# Fitting an antibody to the strands of a ROF protein

A binder at this site must cover leucine and methionine side chains while accommodating the aspartate, lysine and glutamines beside them. Covering nonpolar surface is generally favorable, but polar groups that lose their water need new partners. The site lies mostly on strands of a bacterial protein from the modulator of Rho-dependent transcription termination (ROF) superfamily. All structures and binding effects described here are computed rather than measured.

Target sequence: MLDCDKHDYIEIVCLYRYPLLLTLHNGDMLSGTAIDTRYNATRQECLVLQQQSTQQLLPLSQIRQLKVTVDNPHLQQLIF

Starting antibody Fv: VH: QITLKESGPTLVKPTQTLTLTCTFSGFSSSDSSPSASWIRQPPGKALEWLASINIFSVKYYNPSLKSRLTVTKDTSKNQVVLTMTNMDPVDTATYYCARRHGGGLAYWGQGTLVTVSS VL: DIQMTQSPSSLSTSVGDRVTITCRASQDIMDVLAWYQQKPGKAPKLLIYDADKLLSGVASRFSGSGSGTDFTFTISSLQPEDVATYFCQQLFTLEGTFGQGTKLEIK

Modelled complex:
Amino acid sequence: MLDCDKHDYIEIVCLYRYPLLLTLHNGDMLSGTAIDTRYNATRQECLVLQQQSTQQLLPLSQIRQLKVTVDNPHLQQLIF
Amino acid sequence: QITLKESGPTLVKPTQTLTLTCTFSGFSSSDSSPSASWIRQPPGKALEWLASINIFSVKYYNPSLKSRLTVTKDTSKNQVVLTMTNMDPVDTATYYCARRHGGGLAYWGQGTLVTVSS
Amino acid sequence: DIQMTQSPSSLSTSVGDRVTITCRASQDIMDVLAWYQQKPGKAPKLLIYDADKLLSGVASRFSGSGSGTDFTFTISSLQPEDVATYFCQQLFTLEGTFGQGTKLEIK
Repeated sequence: MLDCDKHDYIEIVCLYRYPLLLTLHNGDMLSGTAIDTRYNATRQECLVLQQQSTQQLLPLSQIRQLKVTVDNPHLQQLIF
Repeated sequence: QITLKESGPTLVKPTQTLTLTCTFSGFSSSDSSPSASWIRQPPGKALEWLASINIFSVKYYNPSLKSRLTVTKDTSKNQVVLTMTNMDPVDTATYYCARRHGGGLAYWGQGTLVTVSS
Repeated sequence: DIQMTQSPSSLSTSVGDRVTITCRASQDIMDVLAWYQQKPGKAPKLLIYDADKLLSGVASRFSGSGSGTDFTFTISSLQPEDVATYFCQQLFTLEGTFGQGTKLEIK
């Protein structure tokens, strides 16, 4: 379960469309732009991640770390 | 303990198309879709990234080589395939497939030397 | 395109010596930098990721530090089996640029 402070930061990266580097718990790494959050078919809260011309649903529970790759006034990284 | 193995030809002629296959084994039950990067190393030179395919099958290509590269995957066979068209002697290199762990490429195949000569 | 400048290009030193290798990125890459060891005829082996995190099973004599543009790789006490070429790699962008390498030898 994501605590309130972390959920607020997810909303911020989606609002500002920040470019992200994401490290997953399984060791995979993804890059993309945060667009929104939504629930998938199994009722998991997901980040909508824009990768080139496609959007993907990434369950928040799979994310170990999020890094914002541009200077910004809100955050540099978030550890889940 | 994931392992990777490259397979394909070791000698191609100029203008031919190279096809290389990376086969994964040792996946855990939670790792349902392989992700991989293709990297080459000309003899005595630096490593060069060619292409990647992620868990969503989104494909990324080195911009300087994009018109010559295609990467695909077959999840039922745990394979990632690289195709590179119009080979030239300058493309002689050892070709590796590799997979990320966090901020680094933790898993590498043994590599396959591909020589391009007439 | 991010350039990675690695120095020195080669190094010859004695068993037991402290070894220091540096990489400089042409722009801020945060801590998204990896260090690899490559022996002749072998694939690179990941030692350190995220600038300072040692991969499980890697000897504790290896360490890394830095963030932003300046990064350092250290072998605290050189062993005979550490003779290899060492590479840095930035993973801040998709292109994953590698340094040109440092060849380490024992004199």

HC and LC mark the binder's heavy and light chains, each numbered sequentially. Each variant is built on the best design so far, the baseline, and compared with it.

## The HC loops

HC H101R replaces a CDR-H3 histidine that rests against target G27. The bottom line is much poorer predicted binding, so histidine stays. The model cannot place this variant reliably, leaving its contacts unknown. A long, positively charged side chain may be a poor substitute for a flat ring against the target's backbone.

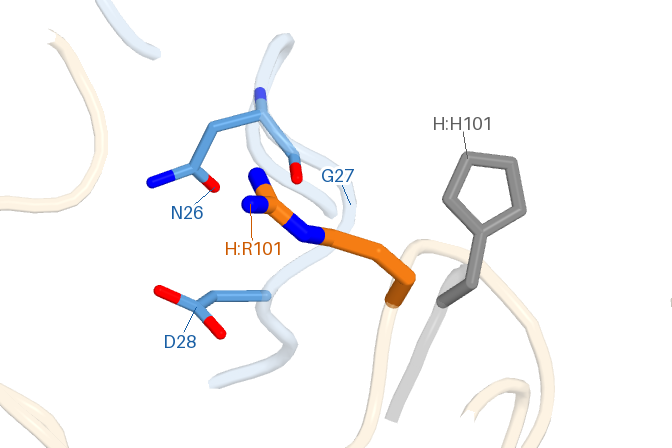
HC H101R is overlaid on the baseline pose, with the old side chain gray, the new one orange, and target N26, G27 and D28 blue. Dashes in these pictures mark polar contacts in a single prediction; only those that persist from model to model count as bonds in the text.

HC A106G removes a methyl group from a CDR-H3 residue with no persistent target contact. By the model's reckoning, this variant is a stronger binder, and it becomes the baseline. Glycine makes no steady contact either. Elsewhere, HC V58 gains contact with target Q52, HC Y60 loses its hydrogen bond to target Q51, and HC H101 eases off target G27. These shifts do not clearly explain the gain, though glycine's backbone freedom might let the loop settle better.

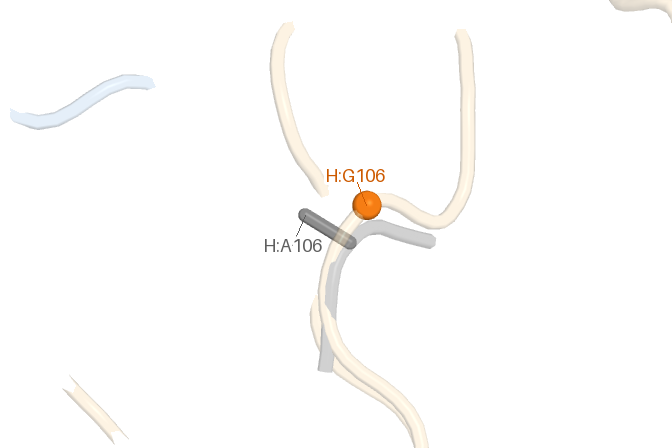
HC A106G is shown with no target residue near enough to draw.

HC D31H changes a CDR-H1 aspartate that hydrogen-bonds to target N26. Introduced into this binder, it is a large predicted setback and is dropped. No dependable bound structure emerges. Perhaps the bulkier ring cannot reproduce the carboxylate's hydrogen bond.

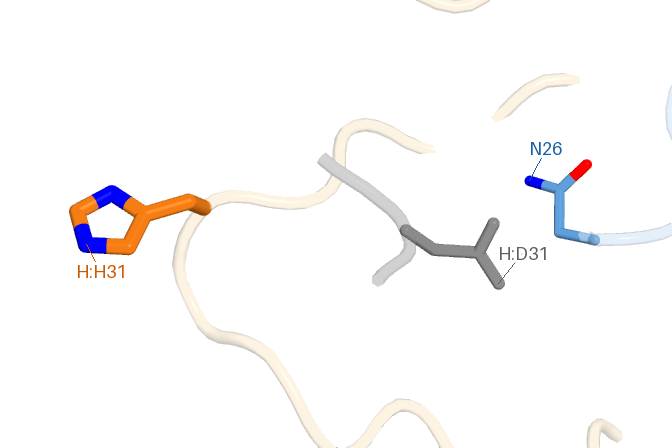
HC D31H is overlaid on the baseline pose beside target N26.

HC Y60D puts aspartate in place of a CDR-H2 tyrosine lying against target Q52. The prediction comes down to far poorer binding, and tyrosine is kept. The variant's placement is uncertain, so the cause is too: it could be the missing ring, the added charge or both.

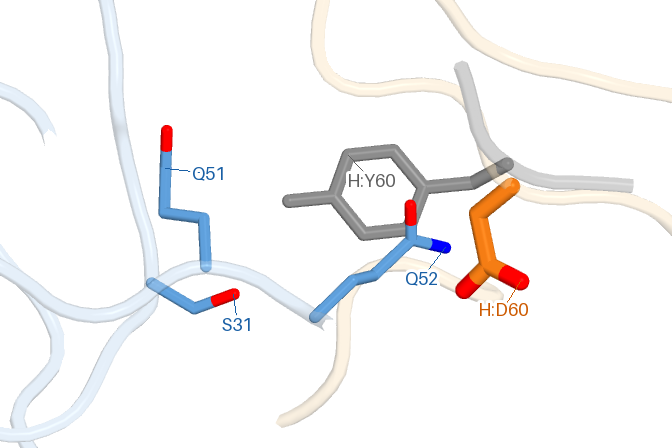
HC Y60D is overlaid on the baseline pose near target S31, Q51 and Q52.

## Beside the target's leucines

LC V32S alters a CDR-L1 valine that touches target L21. The model rates this variant a much weaker binder, so the baseline stands. It finds no convincing way to seat the antibody. A plausible reading is that small, polar serine cannot cover the leucine as valine does.

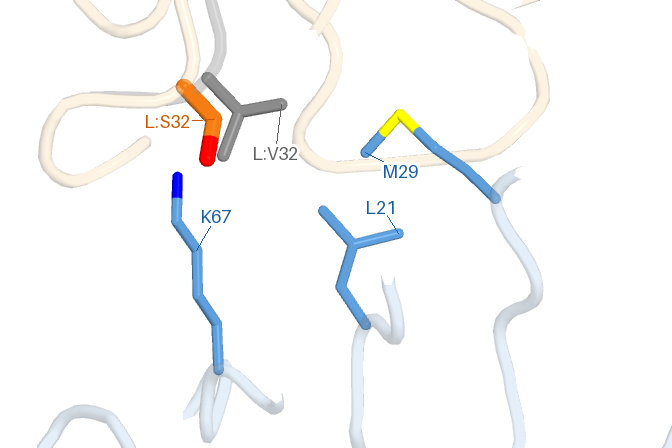
LC V32S is shown with target L21, M29 and K67.

HC N54D turns an amide into a carboxylate in CDR-H2, where asparagine touches target L30 and hydrogen-bonds to target Q51. In this binder, the replacement is a large predicted improvement and joins the baseline. Aspartate keeps both interactions. LC L94 now meets target L21, M29 and L30, while HC Y60 leaves target Q52. The charged group may accept a stronger hydrogen bond, and the extra nonpolar packing may also help.

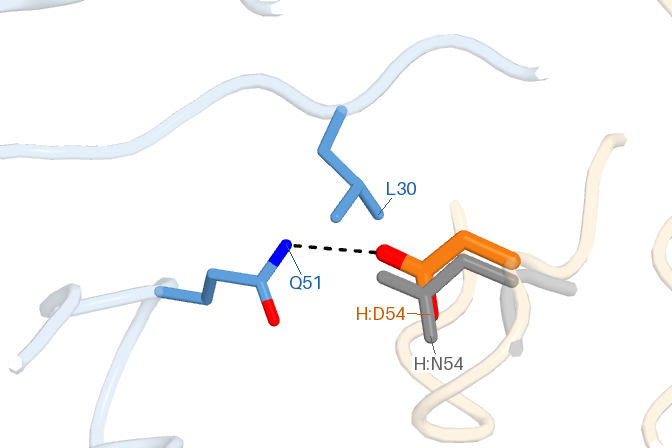
HC N54D is shown with target L30 and Q51.

## CDR-H3 and target G27

HC H101Y replaces the histidine, which now only grazes target N26 and G27. The upshot is essentially unchanged predicted binding, and histidine remains. Tyrosine lies against target G27, but the closer contact brings no clear benefit. Taken with the arginine variant, this suggests that the position accepts a ring more readily than a long cation.

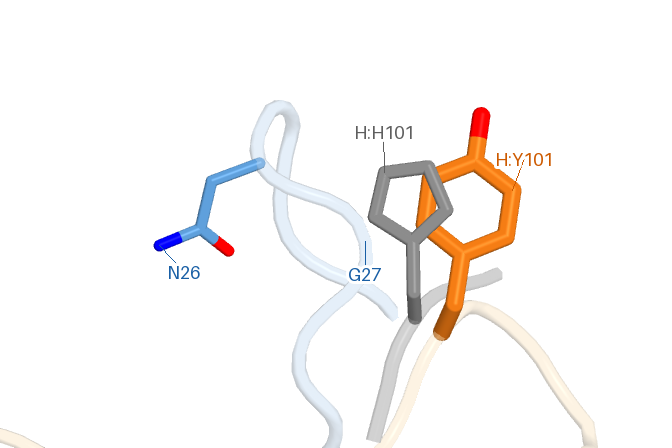
HC H101Y is shown with target N26 and G27.

HC G102P changes a glycine whose backbone hydrogen-bonds to that of target G27. By the model's reckoning, this variant binds more weakly than the baseline, and it is set aside. Proline only brushes target G27 and M29. HC I55 gains contact with target D28, but LC L94 loses its packing. Proline has no backbone NH and restricts the loop's shape, either of which could account for the missing hydrogen bond.

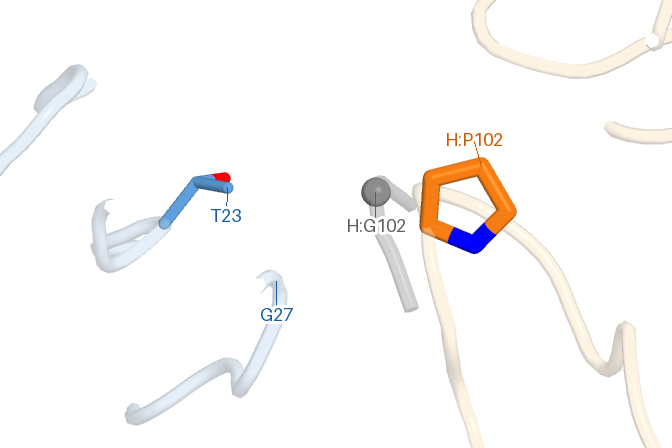
HC G102P is shown with target T23 and G27.

HC G102S puts serine at that same glycine, the backbone partner of target G27. It is a neutral change for predicted binding and is not carried forward. The backbone bond survives, although LC L94 again loses its packing. That loss alone is therefore unlikely to explain the proline result, and backbone geometry seems the better explanation.

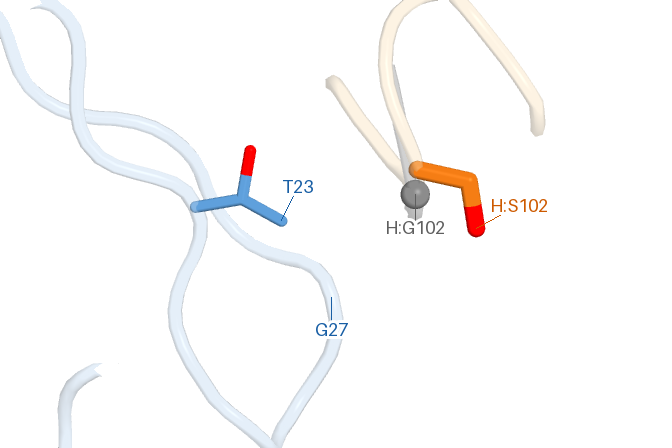
HC G102S is shown with target T23 and G27.

## Along the target strand from D28 to L30

HC I55M exchanges a branched CDR-H2 side chain, in contact with target L30, for a longer, flexible one. The bottom line is about the same predicted binding, so isoleucine stays. Methionine reaches target L24 as well as L30. The cost of ordering a flexible chain may offset the added contact.

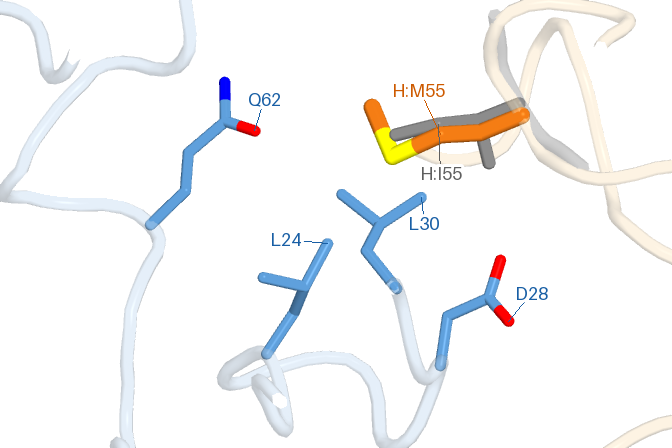
HC I55M is shown with target L24, D28, L30 and Q62.

HC I55L moves the branch point of the same isoleucine on target L30. The model finds this variant about as good a binder as the baseline, which is retained. Leucine still covers target L30, while LC L94 loses its contacts. The position appears to accept nonpolar bulk in several shapes.

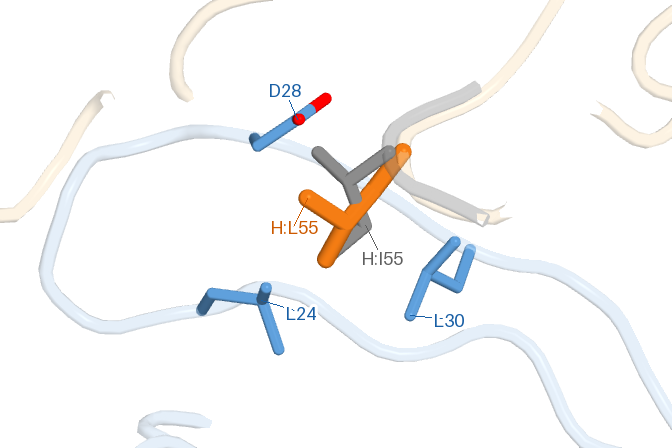
HC I55L is shown with target L24, D28 and L30.

HC R100I replaces a CDR-H3 arginine that forms a salt bridge with target D28 and leans on target M29. Introduced here, it improves predicted binding and enters the baseline. Isoleucine touches both residues, though the salt bridge is gone, as is the backbone bond between HC G102 and target G27. A salt bridge must repay the cost of stripping water from its charges, so a nonpolar neighbor for the methionine may be the better trade.

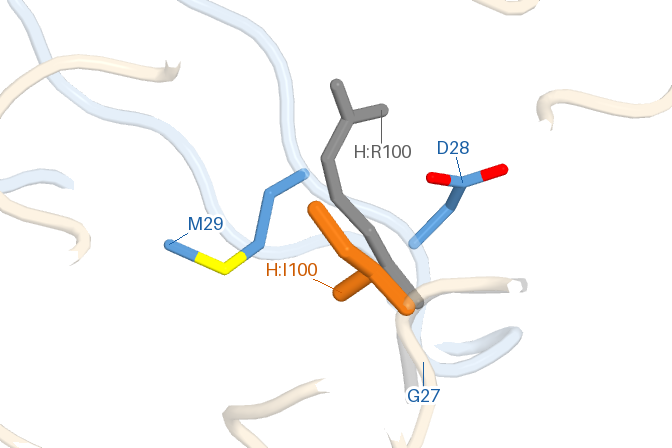
HC R100I is shown with target G27, D28 and M29.

## Around target M29, K67 and T69

LC D50W places a large aromatic ring in CDR-L2, where aspartate pairs with the charge of target K67. On balance, predicted binding is unaffected, and aspartate stays. Tryptophan lies against target M29 and K67, and LC V32 also reaches that lysine. HC I55 takes over from HC I100 at target D28, HC G102 regains its backbone bond, and HC F56 leaves target L58. The new packing may roughly compensate for the lost salt bridge.

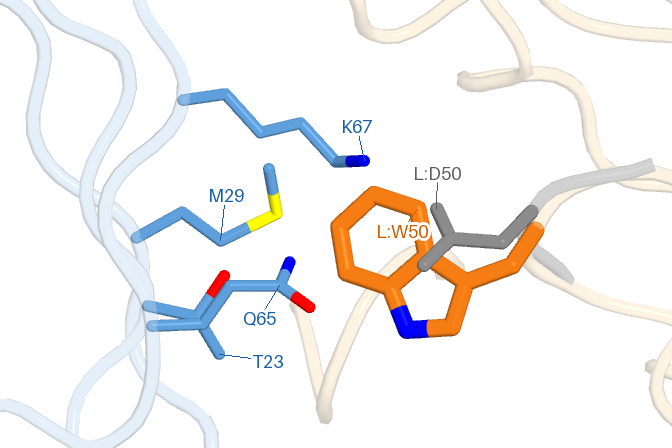
LC D50W is shown with target T23, M29, Q65 and K67.

HC I100M changes the isoleucine now touching target D28 and M29. As modelled, this variant binds about as well as the baseline, so isoleucine is kept. Methionine contacts only target M29, while HC I55 meets target D28. The HC G102 backbone bond returns, but HC H101 loses a hydrogen bond to the backbone of target N26. Both isoleucine and methionine offer uncharged cover for target M29, which may be what matters.

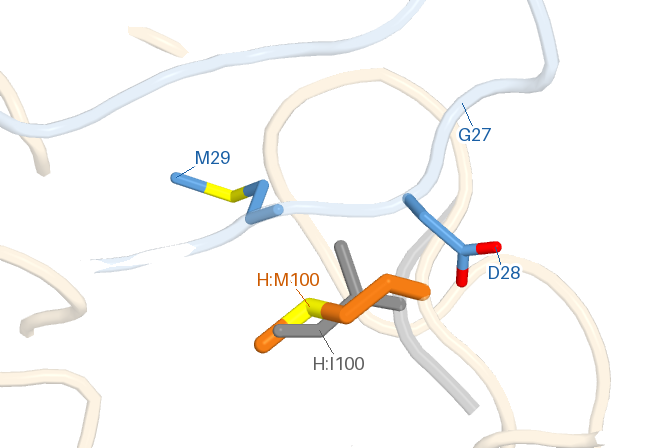
HC I100M is shown with target G27, D28 and M29.

LC F92Y adds a hydroxyl to a CDR-L3 ring resting on target T69. In this binder, the replacement is predicted to be neutral and is not adopted. Tyrosine keeps the contact and adds a hydrogen bond to that threonine's backbone. The bond may simply replace one made with water.

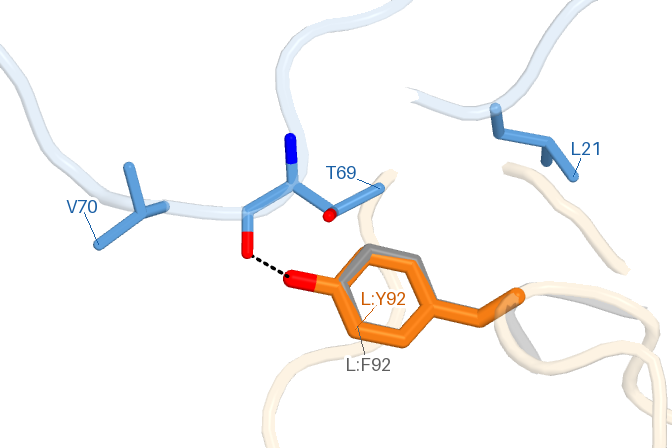
LC F92Y is shown with target L21, T69 and V70.

## The whole interface

The best design carries HC A106G, N54D and R100I. Its interface is confidently modelled, and it is predicted to bind far better than the start.

Final sequence: VH: QITLKESGPTLVKPTQTLTLTCTFSGFSSSDSSPSASWIRQPPGKALEWLASIDIFSVKYYNPSLKSRLTVTKDTSKNQVVLTMTNMDPVDTATYYCARIHGGGLGYWGQGTLVTVSS VL: DIQMTQSPSSLSTSVGDRVTITCRASQDIMDVLAWYQQKPGKAPKLLIYDADKLLSGVASRFSGSGSGTDFTFTISSLQPEDVATYFCQQLFTLEGTFGQGTKLEIK

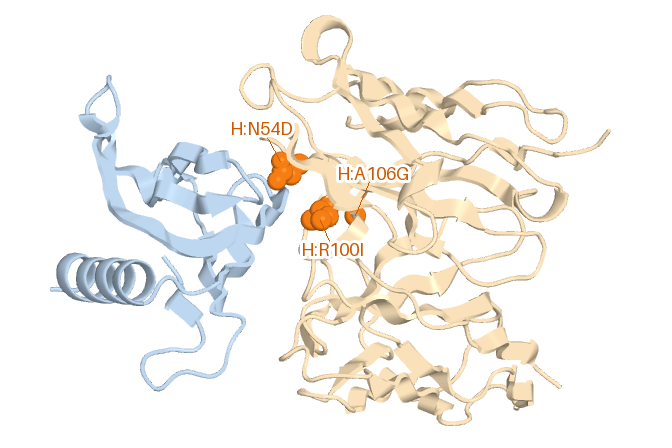
The final complex shows the target in pale blue, the binder in pale orange, and side chains that differ from the start as orange spheres.

The predictions favor aspartate at HC 54, facing target Q51, nonpolar isoleucine or methionine at HC 100, over target M29, and glycine at HC 106. They also favor nonpolar cover for the target's leucines: valine at LC 32, and isoleucine, leucine or methionine at HC 55. HC F56 and LC L94 add to that cover, and LC D31 pairs with target K67, although no variant tests these positions.

There is modelled latitude for histidine or tyrosine at HC 101, glycine or serine at HC 102, aspartate or tryptophan at LC 50, and phenylalanine or tyrosine at LC 92. The predictions argue against arginine at HC 101, histidine at HC 31, aspartate at HC 60, serine at LC 32 and, less strongly, proline at HC 102.